# Side-chain substitutions in a nanobody against a NIPSNAP family protein

Our target is a NIPSNAP family protein from Bacillaceae.

Target sequence: MIYELREYVASEDKVEALHKRFKDSTLPIFEKHHIVVKGFWTDHQNPGKLVYLCQFNSIEEQKAAWRSFGSDPEWIKIKQVSEANGSLVTSMTSTLLDPVDYTPQP

Starting nanobody, numbered sequentially rather than by an antibody scheme: QVKLEESGGGLVQAGGSLRLSCAASGRTSSIKDVGWFRQTPGKERELVAAISWKGPWTHYADSVKGRFTISRDNAKSTVYLQMNSLKPEDTAVYYCAAIRFDDQFDYWGPGTQVTVSS

Every structure and binding outcome we discuss is a computational prediction, not a measurement.

## Ser52→Trp + Asp103→His

Our first variant, Ser52→Trp + Asp103→His, is predicted to bind far more weakly than the starting design. Position 52, in the nanobody's CDR2, makes no steady contact with either side chain. In CDR3, Asp103 forms a salt bridge with the target's Arg6 and rests against Trp66. Histidine keeps the Trp66 contact but loses the bridge, which passes to the binder's Asp102. The missing negative charge is a plausible cause, though we have changed two things at once.

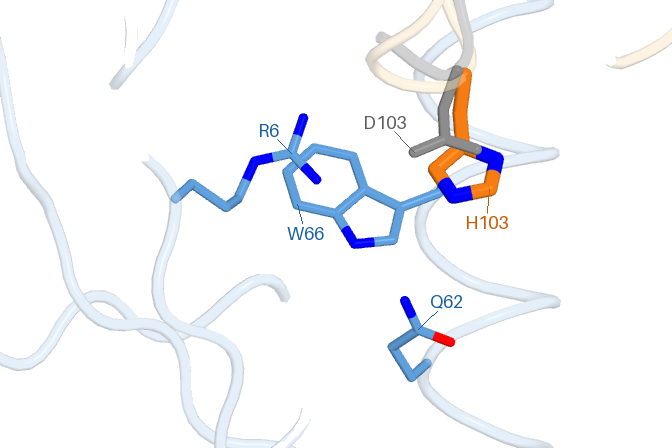
Asp103→His beside Arg6, Gln62 and Trp66, with the old side chain in gray, the new one in orange and target residues in blue. Only one of the repeated predictions is pictured each time, with dashes for its possible hydrogen bonds; only those that persist from model to model count as bonds in the text.

## Phe101→Leu + Asp103→His

Phe101→Leu + Asp103→His is predicted to weaken binding sharply. In the starting design, CDR3's Phe101 lies across the target's Val89, Thr90, Ser91 and Met92, where a loop runs into a strand. Leucine is still hydrophobic but lacks that broad ring, and histidine again removes the charge facing Arg6. The variant has no reliable pose, so we have no new contacts to read.

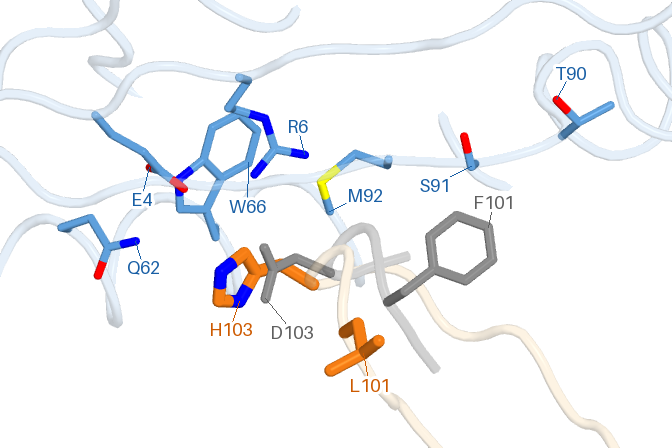
Phe101→Leu and Asp103→His, with target residues including Arg6, Trp66 and Met92.

## Phe105→Thr + Asp106→Gln

With Phe105→Thr + Asp106→Gln, predicted binding again falls well below that of the start, and the model cannot place the nanobody with confidence. Both positions are in CDR3. Phe105 covers the target's Gly70, where the absence of a side chain leaves room for a ring against the helix. Asp106 pairs with the target's Lys79, though it also lies near the like-charged Glu83. Losing either the ring or the charge could be responsible.

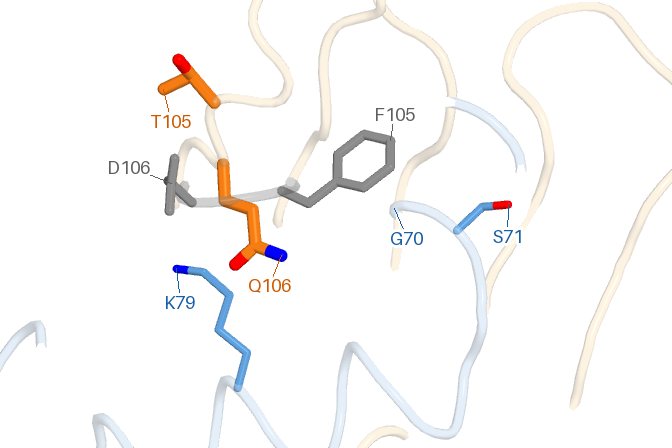
Phe105→Thr and Asp106→Gln near the target's Gly70, Ser71 and Lys79.

## Val34→Met + Phe101→Tyr

Val34→Met + Phe101→Tyr is predicted to bind much more weakly, also without a dependable pose. Val34, in CDR1, has no steady contact with the target, so a longer side chain might act on the nanobody's own packing. Tyrosine adds a hydroxyl to the ring that covers the target's Val89 to Met92. We cannot tell which change is poorly tolerated, and we keep the starting design.

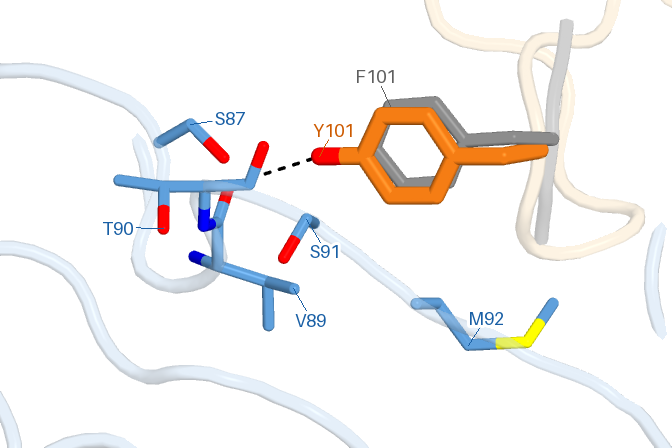
Phe101→Tyr beside the target's Ser87 and Val89 to Met92.

## Trp57→Gln

Trp57→Gln, on its own, is predicted to strengthen binding. The CDR2 tryptophan leans on the target's Arg67, whereas glutamine makes no steady contact. Meanwhile, over in CDR3, the binder's Arg100 gains a hydrogen bond to the target's Ser87. Perhaps removing the bulky ring lets the nanobody settle a little differently. We carry Gln57 forward in the best design so far.

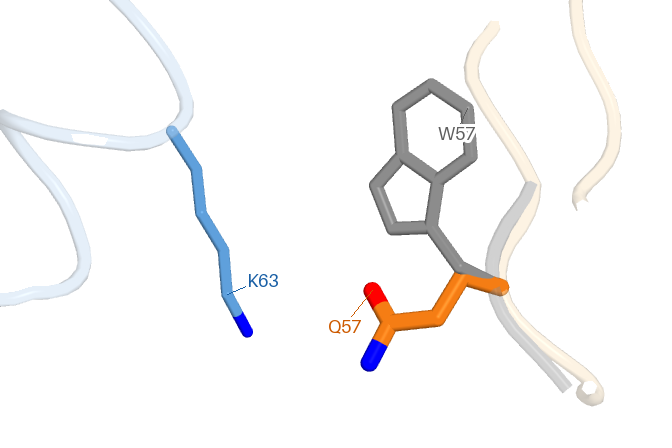
Trp57→Gln near the target's Lys63, with the old binder laid onto the new pose.

## His59→Gln + Arg100→Leu

Compared with that design, His59→Gln + Arg100→Leu is predicted to weaken binding. Glutamine keeps the contact that CDR2's His59 makes with the target's Arg67 and adds a hydrogen bond. Leucine, however, cannot reproduce Arg100's hydrogen bonds to the target's Ser87 and Val89 backbone, and neighboring Phe101 slips off Thr90.

New salt bridges do appear, from the binder's Asp33 to Arg67 and from its Asp102 to Lys79. Apparently they do not make up for what is lost.

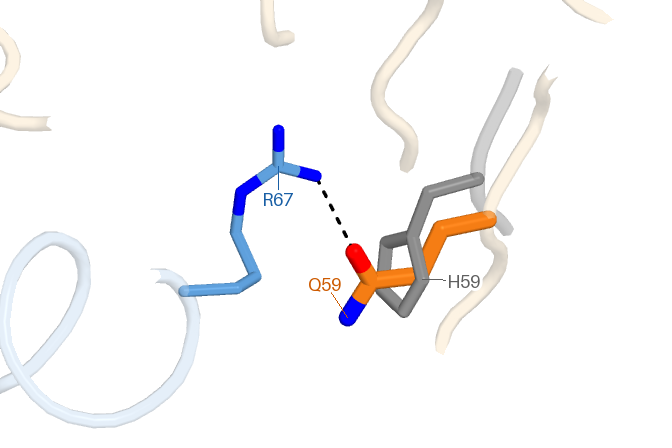
His59→Gln next to the target's Arg67.

## Phe101→Ser

The single substitution Phe101→Ser is predicted to weaken binding greatly. Where the ring spans the target's Val89 to Met92, serine only grazes Met92. Notice how the effect spreads: the binder's Arg100 lets go of Ser87 and Val89, and its Asp103 comes close to the target's Glu4, another acid. I infer that the phenylalanine both covers this surface and holds the surrounding loop in place.

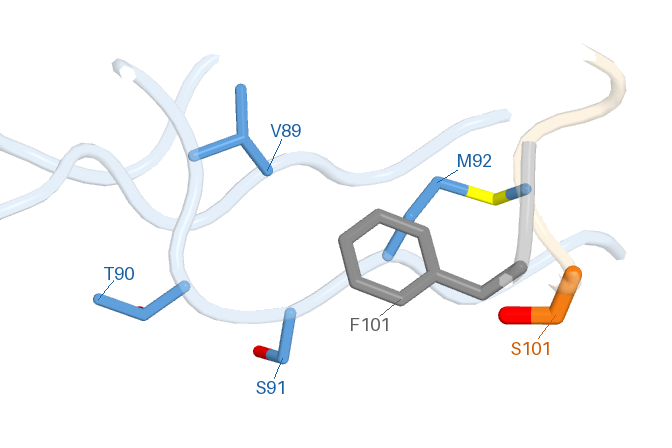
Phe101→Ser against the target's Val89, Thr90, Ser91 and Met92.

## Asp103→Leu

Asp103→Leu is predicted to bind far more weakly than the best design so far, and no convincing pose emerges. Leucine might seem a fair neighbor for the target's Trp66, but it cannot form aspartate's salt bridge with Arg6. This time the position is tested alone, and the result agrees with the histidine variants in suggesting that the site needs a negative charge.

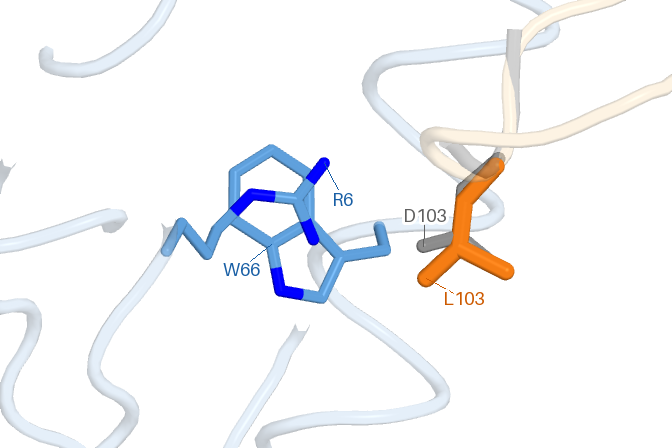
Asp103→Leu beside the target's Arg6 and Trp66.

## Gln57→Trp + Gln104→Phe

For Gln57→Trp + Gln104→Phe, we see a large predicted weakening and no trustworthy pose. The first substitution restores the tryptophan we already know to be less favorable. The second replaces a CDR3 glutamine that sits against the target's Phe69, Trp75 and Lys79 and hydrogen-bonds to Trp75. A phenyl ring cannot make that bond and may crowd the site, but its effect is mixed with the reversal.

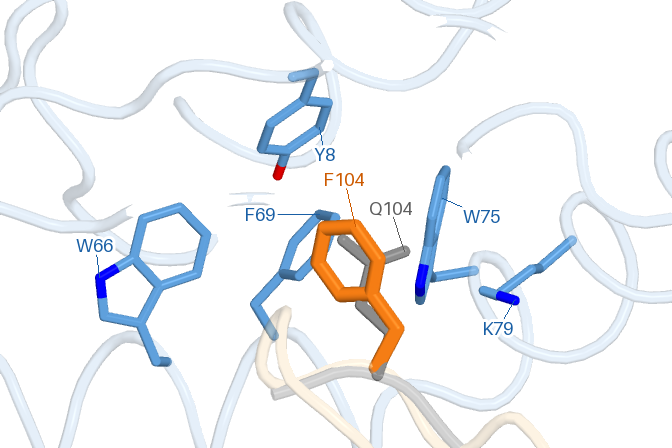
Gln104→Phe among the target's Tyr8, Trp66, Phe69, Trp75 and Lys79.

## Asp102→Val + Asp106→Asn

Asp102→Val + Asp106→Asn is predicted to bind much more weakly, with its placement left uncertain. Asp102 touches the target's Met92 and hydrogen-bonds to Arg6 through the backbone, an arrangement that branched valine might disturb. Asparagine keeps the shape of Asp106 but lacks the charge that pairs with Lys79. Together they strip two acids from a loop facing basic target residues, which may explain the result.

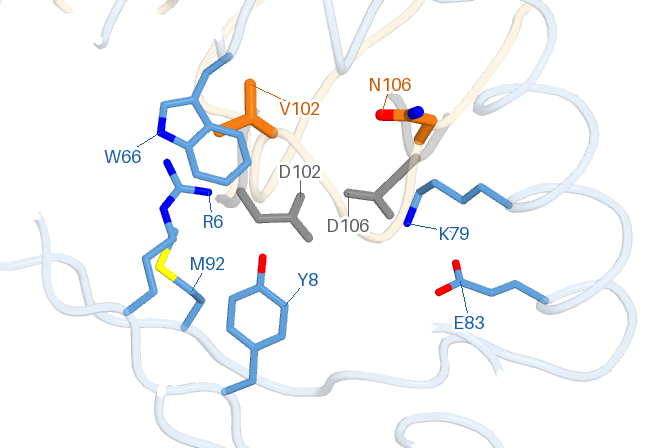
Asp102→Val and Asp106→Asn, laid onto the earlier design's pose, near target residues including Arg6, Lys79, Glu83 and Met92.

## His59→Tyr + Phe105→Tyr

His59→Tyr + Phe105→Tyr is predicted to bind more tightly. The partners stay the same: position 59 rests on the target's Arg67, and position 105 on Gly70. Tyrosine offers a larger face to the arginine and preserves the ring over the glycine, but the contacts do not reveal which substitution helps. Both tyrosines join Gln57 in the best design so far.

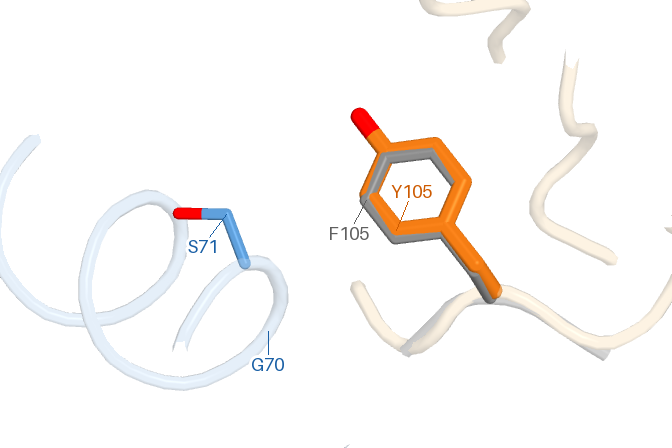
Phe105→Tyr beside the target's Gly70 and Ser71.

## Asp102→Leu + Gln104→Trp

Against this updated design, Asp102→Leu + Gln104→Trp is predicted to weaken binding severely. Leucine extends position 102's reach from the target's Met92 to Arg6 and Ser94. Tryptophan still touches Trp75 and Lys79 and adds Tyr8, Val89 and Met92, but it gives up Phe69 and the hydrogen bond to Trp75. The binder's Arg100 also loses its bond to the Val89 backbone. So touching more of the target is no guarantee, perhaps because the added bulk displaces polar interactions.

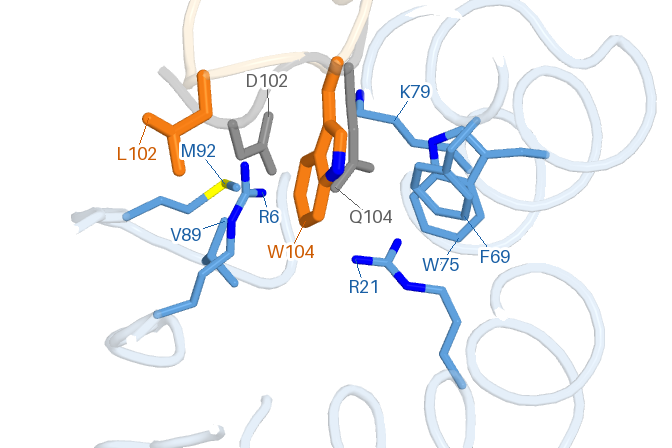
Asp102→Leu and Gln104→Trp, with target residues including Arg6, Phe69, Trp75, Lys79 and Met92.

## Tyr59→His + Arg100→Val

Tyr59→His + Arg100→Val is predicted to bind far more weakly. Histidine still meets the target's Arg67, but valine has no polar group to reach Ser87 or the Val89 backbone. As in the variant with Leu100, the binder's Phe101 leaves Thr90 and its Asp102 pairs with Lys79. That repetition suggests Arg100 helps position CDR3, although undoing Tyr59 may contribute too.

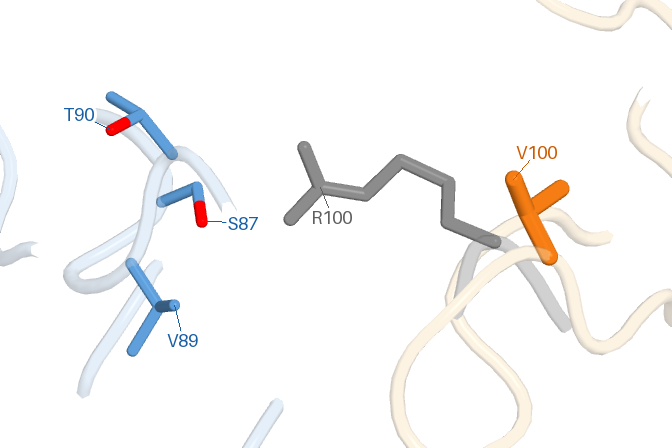
Arg100→Val beside the target's Ser87, Val89 and Thr90.

## Phe101→Ser + Tyr105→Asn

A steep drop in predicted binding follows Phe101→Ser + Tyr105→Asn, and the model finds no reliable pose. Small polar groups replace the rings that cover the target's Val89 to Met92 and its Gly70. Since Ser101 is already very unfavorable alone, we learn little about Asn105.

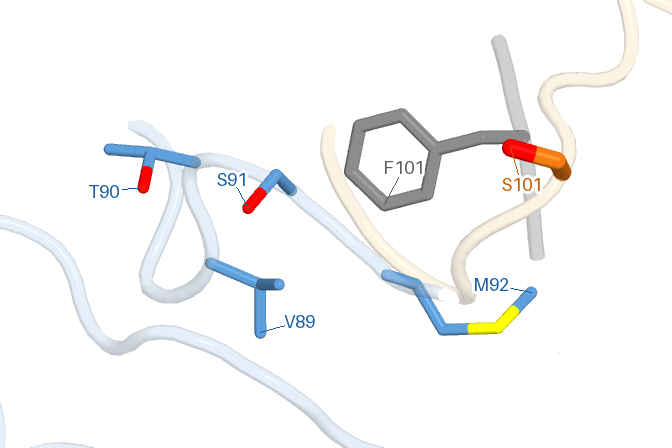
Phe101→Ser, laid onto the earlier design's pose, with the target's Val89 to Met92.

## Asp33→Thr + Gln104→Thr

Asp33→Thr + Gln104→Thr is predicted to strengthen binding. Position 33, in CDR1, has no steady target contact before or after. Thr104 keeps glutamine's packing against the target's Phe69, Trp75 and Lys79, while the hydrogen bond switches from Trp75 to Lys79. A compact polar side chain plausibly suits this site, though we cannot rule out an indirect benefit from Thr33. We take both into the best design so far.

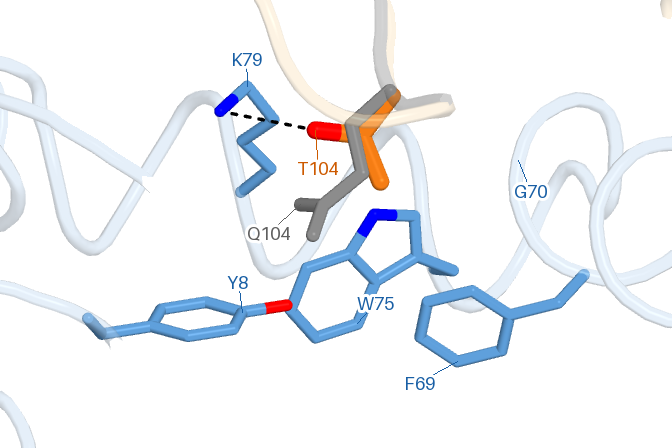
Gln104→Thr among the target's Tyr8, Phe69, Gly70, Trp75 and Lys79.

## Tyr59→Pro + Arg100→Lys

With Tyr59→Pro + Arg100→Lys, the nanobody is predicted to bind more weakly. Proline still touches the target's Arg67, though it has no aromatic face. Lysine retains the positive charge but not the hydrogen bonds to the target's Ser87 and Val89, and the binder's Asp102 again pairs with Lys79. Charge alone seems not to replace arginine's branched tip, but proline may share the blame.

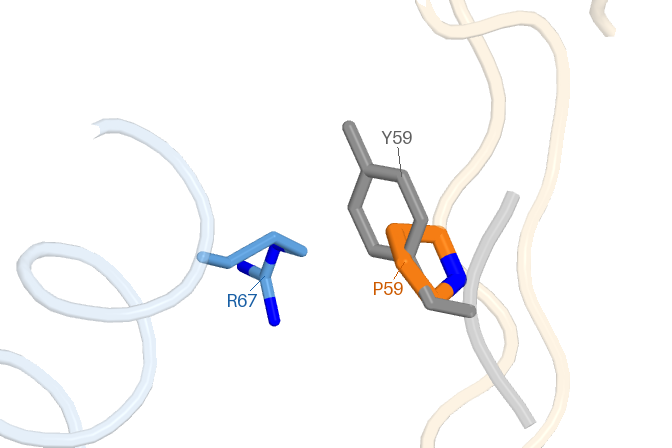
Tyr59→Pro next to the target's Arg67.

## Asp102→Ser

Asp102→Ser is predicted to weaken binding substantially. In the best design so far, this aspartate only brushes the target's Arg6, Lys79 and Met92, and serine still brushes the last two. Yet the pose shifts, and the binder's Phe101 comes away from Val89, Thr90 and Ser91. Direct contacts explain little here; the aspartate may support the loop's shape or its attraction to the nearby positive charges.

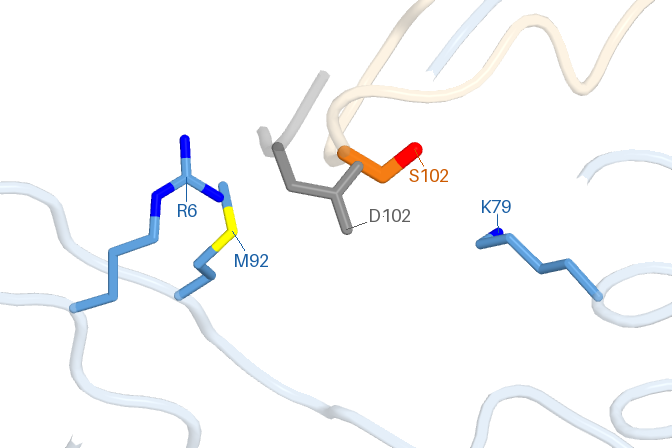
Asp102→Ser near the target's Arg6, Lys79 and Met92.

## Thr104→Arg

Thr104→Arg is predicted to bind much more weakly, and the nanobody has no dependable pose. Threonine fits against the target's Phe69 and Trp75 and hydrogen-bonds to Lys79. Arginine would bring a long, positive side chain next to that lysine. Repulsion is possible, and so is crowding, which would also fit the phenylalanine and tryptophan variants.

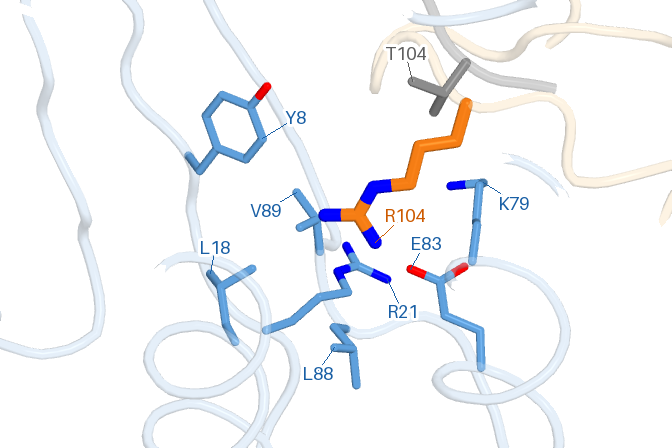
Thr104→Arg, laid onto the earlier design's pose, with target residues including Tyr8, Arg21, Lys79 and Glu83.

## What this target wants from a binder

The best design overall carries Asp33→Thr + Trp57→Gln + His59→Tyr + Gln104→Thr + Phe105→Tyr. It is predicted to bind far more tightly than the start, with a confidently modelled interface.

Final sequence: QVKLEESGGGLVQAGGSLRLSCAASGRTSSIKTVGWFRQTPGKERELVAAISWKGPQTYYADSVKGRFTISRDNAKSTVYLQMNSLKPEDTAVYYCAAIRFDDTYDYWGPGTQVTVSS

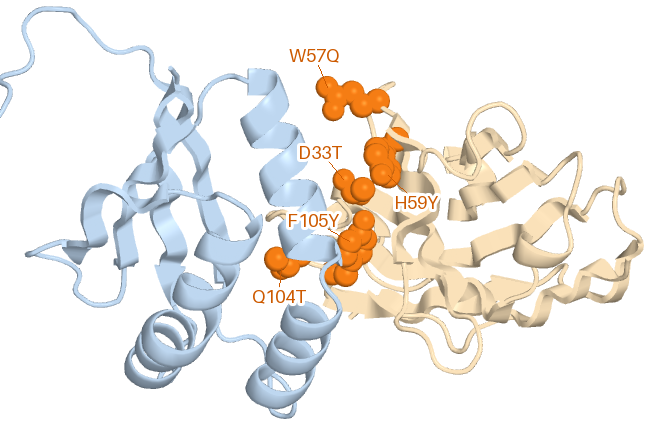
The final complex, with the target in pale blue, the binder in pale orange and side chains that differ from the start as orange spheres.

CDR3 carries most of this interface. Along the target's loop and strand, the predictions favor arginine at binder position 100, bonding to Ser87 and the Val89 backbone, and phenylalanine at 101, covering Val89 to Met92. They favor aspartate at 103, paired with Arg6, and at 102, despite its faint contacts.

On the helical surface, they favor a compact polar residue at binder position 104, against Phe69, Trp75 and Lys79, an aromatic ring at 105 over Gly70, and an acid at 106 facing Lys79. Tyr59 rests on the target's Arg67, and glutamine is preferred to tryptophan at 57. Of these, the preferences at 59, 100, 105 and 106 rest only on paired substitutions. The framework's Phe37, Glu44, Leu47 and Trp108 complete the interface around the target's Arg67, Ser71, Pro73 and Ile76, and remain untested.

The predictions argue against removing CDR3's acids, shrinking its rings, or putting a bulky or positive side chain at 104. Above all, they favor keeping that loop's arrangement intact over adding contacts at its expense.